The target is the SseB protein N-terminal domain-containing protein from Amycolatopsis.

Target sequence: MSECVSEVPGAVPTDPVDAVLRLLADGRAEPRDLLEVLPGVVFGIAVDASGTAIVEPSPDGLPTVLVTTAPGHRERVDVPGWLDARLADLAAALPSDGVDVLLNPGGSTSRRVSAQSVRQAWLDAGTE

Starting binder sequence: SPPPKMKLFSEEEKREIREIWREIKRLLERGDLEGAMRIVRENPEYEEILIGLVKDYLREKLQ

This is the structural model for those sequences.
């Protein structure tokens, strides 16, 4: 199933986070732009059969929770289940001991976001 | 039976966490780590996220 599911998704992003991830991969956005769009998304958190978040090393070797920005990204990840979560749920669920988030694992625009950034984005959401 | 879950908070609980964090941050800005951690311990249901926020703050402000 590998290469024939290349990262040439449709011309339309699945959600605002996917849109920014594409711009980041193209050098046309800044990391802070990603944090501004996190509140608008219902994430999928990969969970094991007992409902505990799955932690896997990112491509750069750091522990991460596997998170999708829309259901269409789930096919790249072979896990028992997914838990829907908004930004506040994701931020609250991250362990305090340095586990980050890997957005859209297996995709060409996949990106690791630090737990600190996720929590900061949550704190910033709703501020005028 | 549902699998064990990540902690999902209600909208009121999320608002409460923000309010508690605001007080903790105020204490940290004054250098009162003992007071800040007392508030964390007084809210054990939110301990994981409050500790994360304290660690984030200290990492950012002490460099």
């Amino acid at each position: 199933m590998s290469e024939c599911v290349s990262e040439v998704p449709g011309a339309v992003p699945t959600d605002p986070v996917d849109a920014v991830l594409r711009l980041l991969a193209d050098g046309r956005a800044e990391p802070r732009d990603l944090l501004e769009v996190l509140p608008g998304v219902v994430f999928g958190i990969a969970v094991d059969a007992s409902g505990t978040a799955i932690v896997e090393p990112s491509p750069d070797g750091l522990p991460t929770v596997l998170v999708t920005t829309a259901p269409g990204h789930r096919e790249r990840v072979d896990v028992p289940g997914w838990l829907d979560a908004r930004l506040a749920d994701l931020a609250a669920a991250l362990p305090s001991d340095g586990v980050d988030v890997l957005l859209n694992p297996g995709g060409s625009t996949s990106r690791r976001v630090s737990a600190q950034s996720v929590r900061q984005a949550w704190l910033d959401a709703g501020t005028e | 039976s549902p699998p064990p879950k990540m902690k999902l908070f209600s909208e009121e609980e999320k608002r409460e966490i923000r309010e508690i964090w605001r007080e903790i941050k105020r204490l940290l800005e004054r250098g009162d780590l003992e007071g800040a951690m007392r508030i964390v311990r007084e809210n054990p249901e939110y301990e994981e996220i409050l500790i994360g926020l304290v660690k984030d703050y200290l990492r950012e402000k002490l460099q």

Nothing here is measured: structures and outcomes alike come from a predictive model.

## Mutant 1: R18K

For the R18K variant, predicted binding to the target improves. The starting binder has no reliable placement, whereas Lys18, in the binder's first helix, rests against target Trp122 and hydrogen-bonds to the backbone of Trp122 and Ala125. Lysine's amine plausibly suits the carbonyls near the end of this target helix, though there are no arginine contacts to compare. R18K becomes the baseline.

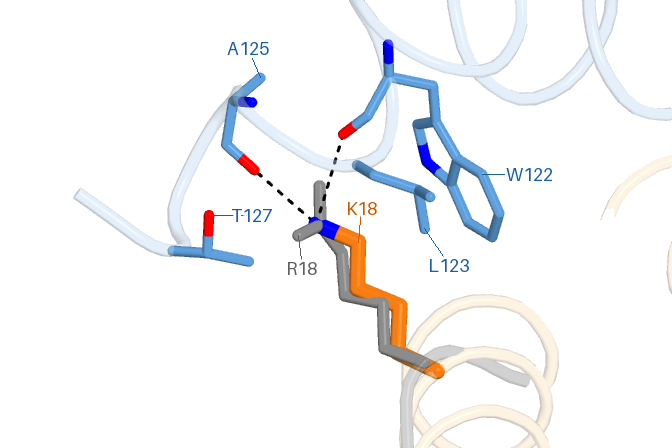
R18K with target Trp122, Leu123 and Ala125; in the close-ups the old side chain is gray, the new one orange and target residues blue. In every panel, a dashed line is a polar contact in that particular model; some don't hold up in repeat predictions, and the text doesn't count them.

## Mutant 2: M6P

M6P — predicted call: no real difference. In the binder's N-terminal loop, Met6 touches target Ile45, Ala53, Leu83 and Ala93. Proline trades Ile45 for Thr52 and keeps the others, so either nonpolar side chain seems to serve. The baseline keeps Met6.

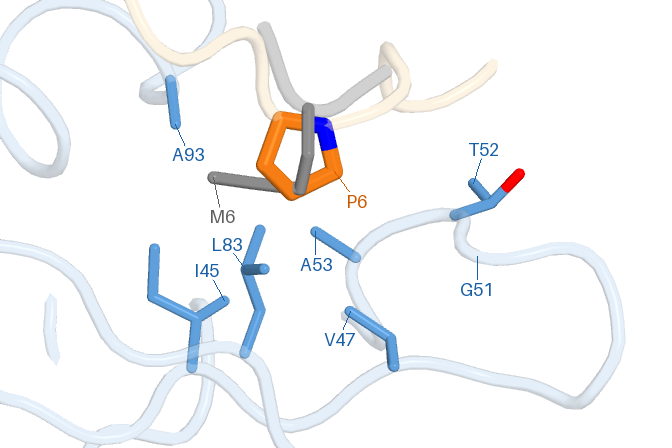
M6P with target Ile45, Thr52, Ala53, Leu83 and Ala93.

## Mutant 3: I49L and I51V

I49L with I51V is worth a look, because the pair hardly moves predicted binding. Both lie in the binder's third helix. Leu49 retains target Ala92, Arg119 and Trp122 but loses Ala91, and Val51 meets target Ser96 as isoleucine does. These conservative swaps appear to preserve most of the packing. Neither is kept.

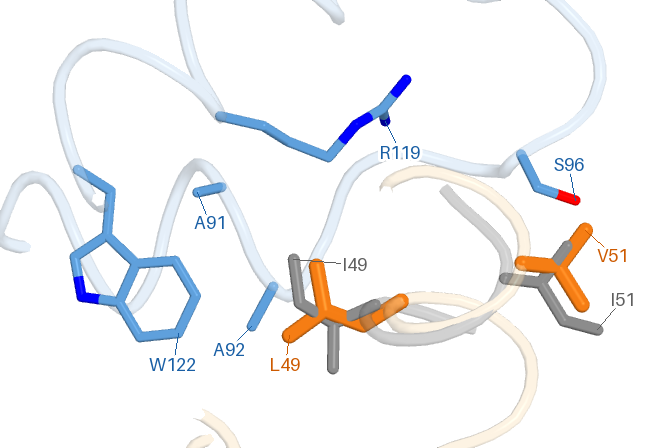
I49L and I51V with target Ala91, Ala92, Ser96, Arg119 and Trp122.

## Mutant 4: K18Y

When introduced into this binder, K18Y has little effect on modelled binding. Tyrosine gives up lysine's backbone hydrogen bonds and its contact with target Trp122, and lies against Leu123 and Gly126 instead. The ring's new packing may offset the loss. Lys18 stays.

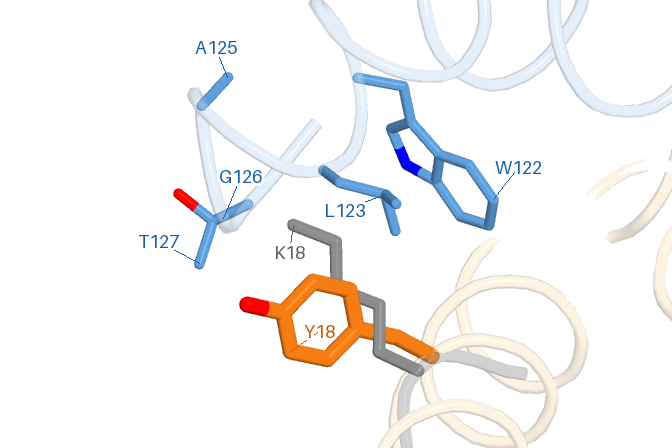
K18Y with target Trp122, Leu123, Ala125 and Gly126.

## Mutant 5: K14A and K18N

For the K14A and K18N variant, predicted binding deteriorates sharply. In the baseline's first helix, Lys14 touches target Ala88 and forms a salt bridge with Asp89, while Lys18 holds the Trp122 region. With both shortened, the binder can no longer be placed reliably. Lost reach is a plausible cause, but the two effects cannot be separated. Both are discarded.

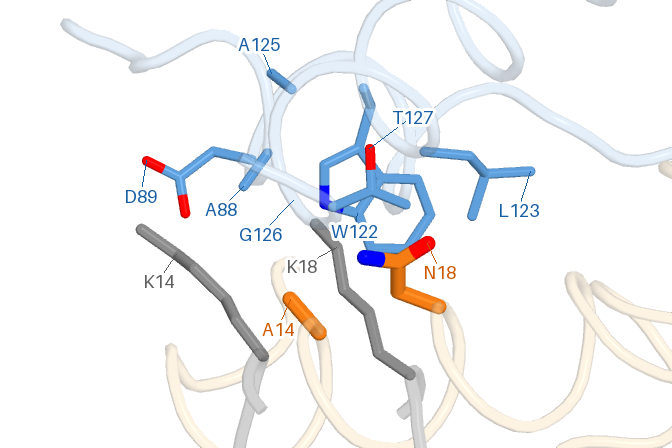
K14A and K18N with target Ala88, Asp89, Trp122 and Ala125.

## Mutant 6: L8F

L8F — predicted call: much better. Leu8, in the binder's loop, touches only target Asp89. Phenylalanine keeps that contact and extends to Ile45, Leu83 and Ala93, while binder Met6 moves off Ile45 and Leu83 toward Leu94. The broad ring probably covers a hydrophobic patch that leucine leaves underused. L8F joins the baseline.

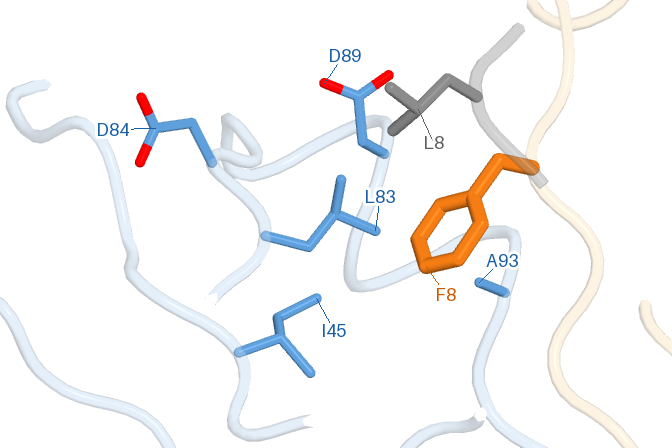
L8F with target Ile45, Leu83, Asp89 and Ala93.

## Mutant 7: K14L and G52A

K14L with G52A is worth a look, because the pair improves predicted binding. Leu14 keeps lysine's contacts with target Ala88 and Trp122 but gives up the Asp89 salt bridge, which therefore looks dispensable. In the binder's third helix, Gly52 only grazes target Ser96 and Arg119, and alanine's methyl settles against both. Alanine also favors helices more than glycine does. Either mutation could supply the gain, and both enter the baseline.

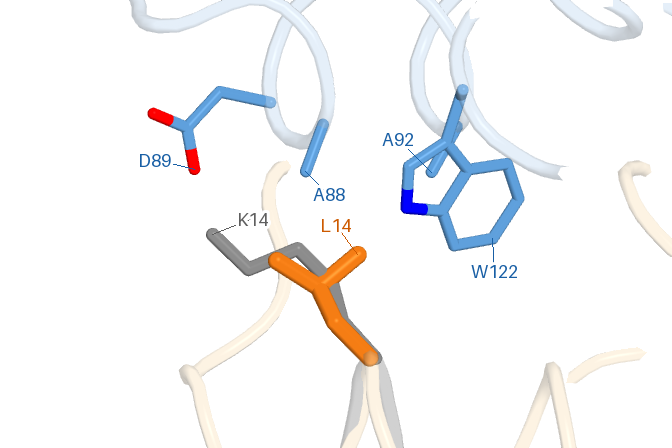
K14L with target Ala88, Asp89, Ala92 and Trp122.

## Mutant 8: P3N

When introduced into this binder, P3N leaves expected binding about where it is. Pro3, near the binder's N-terminus, has no lasting contact in the baseline. Asparagine hydrogen-bonds to the backbone of target Ala53 and touches Ala53 and Ile54, yet these additions bring no evident benefit. Pro3 stays.

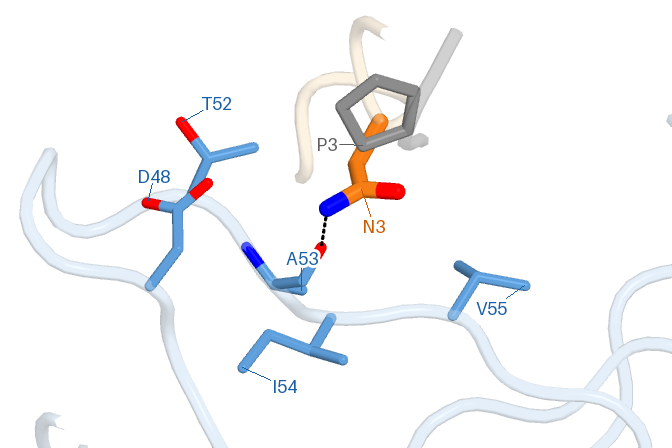
P3N with target Thr52, Ala53, Ile54 and Val55.

## Mutant 9: M6F and D56Y

For the M6F and D56Y variant, computed binding falls steeply. Baseline Met6 sits against target Ala53, Ala93 and Leu94. Asp56, in the binder's third helix, contacts target Gln116 and forms a salt bridge with Arg119. The mutant has no dependable pose. Tyrosine removes the negative charge and either ring might crowd its site, but neither mutation is isolated. The baseline stands.

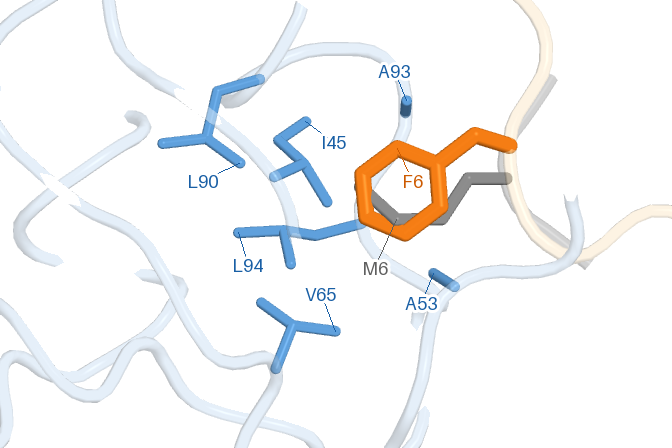
M6F with target Ile45, Ala53, Ala93 and Leu94.

## Mutant 10: K18D and I49L

K18D with I49L — predicted call: worse. Asp18 loses lysine's hydrogen bond to the backbone of target Trp122 and its packing with Trp122 and Leu123. Leu49 keeps target Ala92 and Trp122 but lets go of Arg119. New hydrogen bonds from binder Lys7 and Arg22 do not compensate. Since I49L is tolerated in mutant 3, suspicion falls on the short, acidic aspartate, which cannot donate to a carbonyl, though this pair does not prove it. Neither is kept.

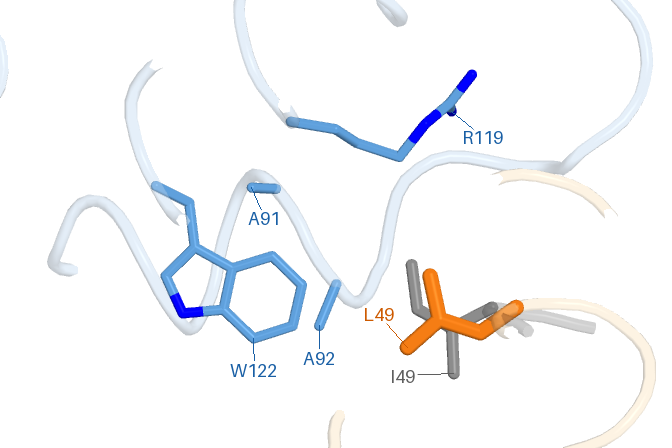
I49L with target Ala91, Ala92, Arg119 and Trp122.

## Mutant 11: M6H and I17V

M6H with I17V is worth a look, because the pair severely impairs predicted binding. Unlike the well-seated methionine, His6 only brushes target Gly51, Leu83 and Ala93. Val17, in the binder's first helix, still touches target Trp122 as isoleucine does. The pose shifts, with binder Pro4 leaving target Pro95 and binder Phe8 trading Ala93 for Ala85. A polar ring may suit this nonpolar site poorly, but the smaller valine could contribute too. Both are dropped.

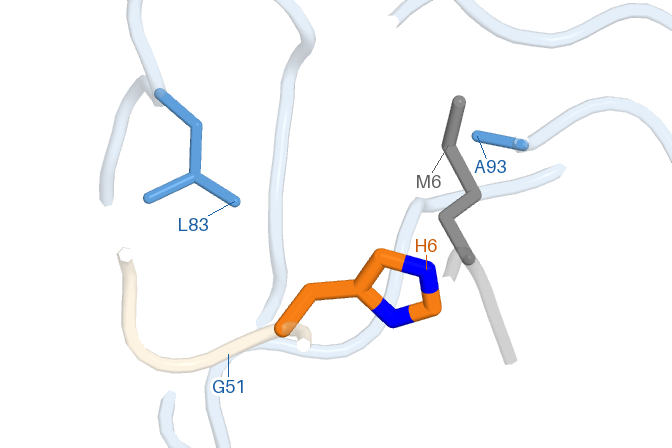
M6H with target Gly51, Leu83 and Ala93, the old binder laid onto the new pose.

## Mutant 12: P4F and M6P

When introduced into this binder, P4F and M6P together improve modelled binding. Pro4 touches target Val55 and Pro95; Phe4 lies against Ala53 and Pro95 and forms a backbone-to-backbone hydrogen bond with Ala53. Replacing proline frees a backbone NH, which may allow that bond. Pro6 keeps target Ala53 and exchanges Ala93 and Leu94 for Val47 and Leu83, while binder Lys5 gains target Thr52. M6P alone is neutral in mutant 2, but on an earlier baseline, so the gain may come from Phe4 or from the combination. Both are carried forward.

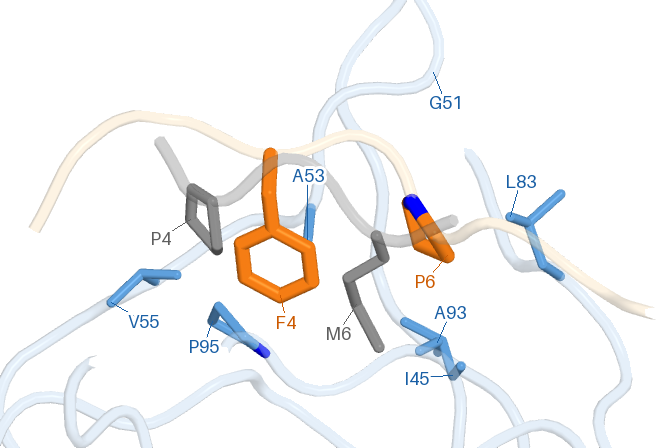
P4F and M6P with target Ala53, Val55, Leu83, Ala93 and Pro95.

## Mutant 13: R22F

For the R22F variant, predicted binding persists essentially unchanged. At this position in the binder's first helix, neither arginine nor phenylalanine holds a stable contact, so the ring presumably has nothing to bury against. Arg22 stays.

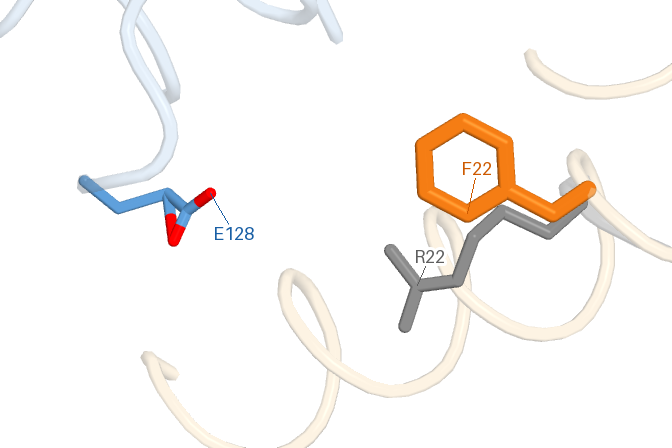
R22F with target Glu128.

## Mutant 14: K5H and A52Y

K5H with A52Y — predicted call: much worse. In the binder's loop, His5 exchanges lysine's contact with target Thr52 for packing and a hydrogen bond at Gly51. Tyr52 keeps target Ser96 and Arg119, adds Pro95 and hydrogen-bonds to the Ser96 backbone. Meanwhile binder Glu48 loses its hydrogen bonds to Ser96. The bulky ring may displace a better interaction, although His5 cannot be excluded as a cause. The baseline stands.

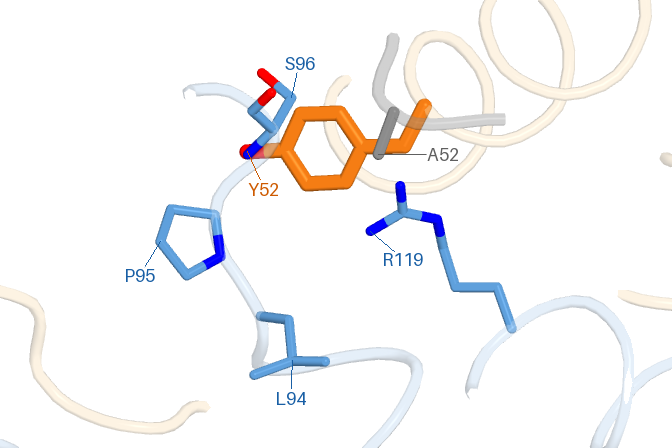
A52Y with target Pro95, Ser96 and Arg119.

## Mutant 15: D56Q

D56Q is worth a look, because it impairs predicted binding. Glutamine stays against target Gln116 and hydrogen-bonds to that residue's backbone and to Gln120, but aspartate's salt bridge with Arg119 disappears. Neutral hydrogen bonds seem an incomplete substitute for the charge pair. Asp56 stays.

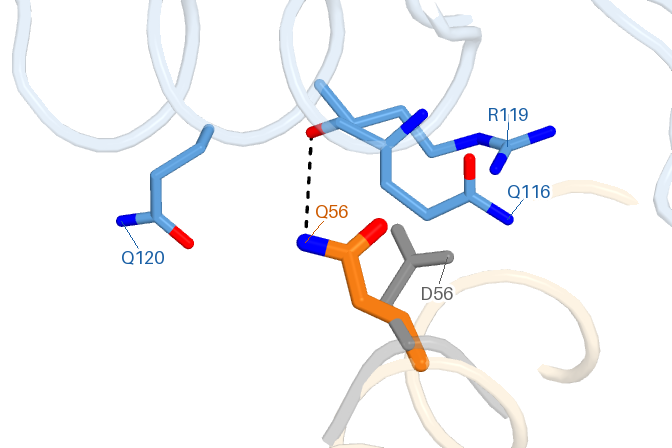
D56Q with target Gln116, Arg119 and Gln120.

## Mutant 16: F8M and I49V

When introduced into this binder, F8M and I49V have little net effect on expected binding. Met8 keeps target Ala85 and Asp89 but loses Ile45, Leu83 and Ala93. Val49 keeps target Ala92 but loses Arg119 and Trp122. Binder Phe4 gains target Val65, yet the contacts do not explain why so much lost packing costs so little. Neither is kept.

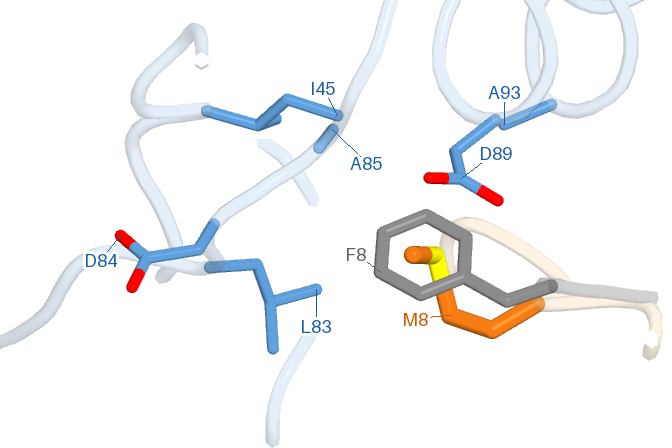
F8M with target Ile45, Leu83, Ala85, Asp89 and Ala93.

## Mutant 17: D56A

For the D56A variant, predicted binding deteriorates greatly. Alanine still touches target Gln116, but the Arg119 salt bridge and the hydrogen bond to Gln116 both go. Binder Arg59 also loses its hydrogen bond to Gln116. The drop exceeds that of D56Q, which suggests that charge and hydrogen bonding each matter here. Asp56 stays.

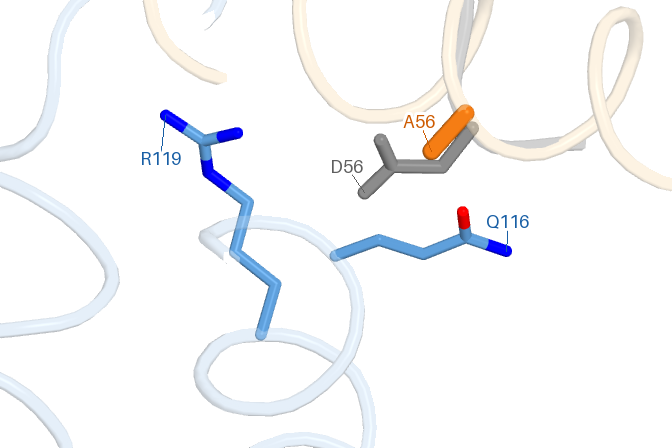
D56A with target Gln116 and Arg119.

## Mutant 18: R22Q

R22Q — predicted call: no real difference. Like arginine and phenylalanine, glutamine makes no persistent contact with the target, consistent with a position outside the working interface. The baseline is unchanged.

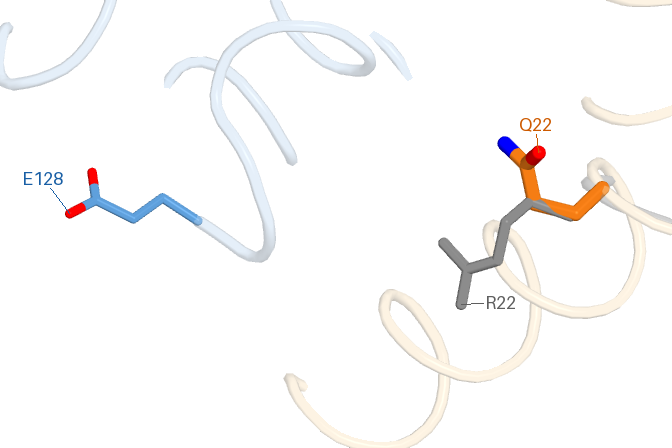
R22Q with target Glu128.

## The overall best design

The best design is mutant 12, which carries P4F, M6P, L8F, K14L, R18K and G52A. It is predicted to bind far better than the start, with a confidently modelled interface.

Final sequence: SPPFKPKFFSEEELREIKEIWREIKRLLERGDLEGAMRIVRENPEYEEILIALVKDYLREKLQ

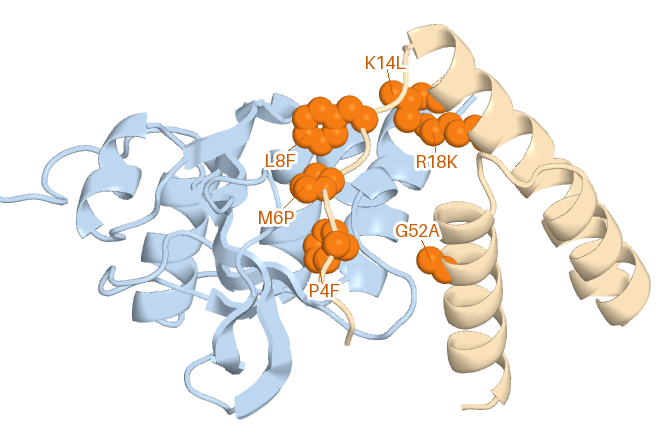
The whole final complex, with the target pale blue, the binder pale orange and the side chains that differ from the start as orange spheres.

## What this target wants

The predictions favor nonpolar residues along the binder's N-terminal loop. Phe8 covers the target patch of Ile45, Leu83 and Ala93 and does much better than leucine, although methionine is tolerated alongside I49V. Phe4 lies against target Ala53 and Pro95, and position 6 accepts proline or methionine.

Around target Trp122, the model favors hydrophobic packing from binder Leu14, Ile17 and Ile49, with Trp21 and Leu53 on neighboring Leu123. Position 18 suits lysine, which reaches the target backbone; tyrosine does about as well, and arginine less well.

The favored third helix has a small alanine at 52, Glu48 hydrogen-bonded to target Ser96, and Asp56 paired with target Arg119 beside Gln116. Binder positions 3 and 22 appear indifferent to the substitutions tried.

The clearest thing to avoid is losing the acid at 56. The predictions also disfavor short polar residues at 18, phenylalanine or histidine at 6, and tyrosine at 52, though each of these appears only alongside another mutation.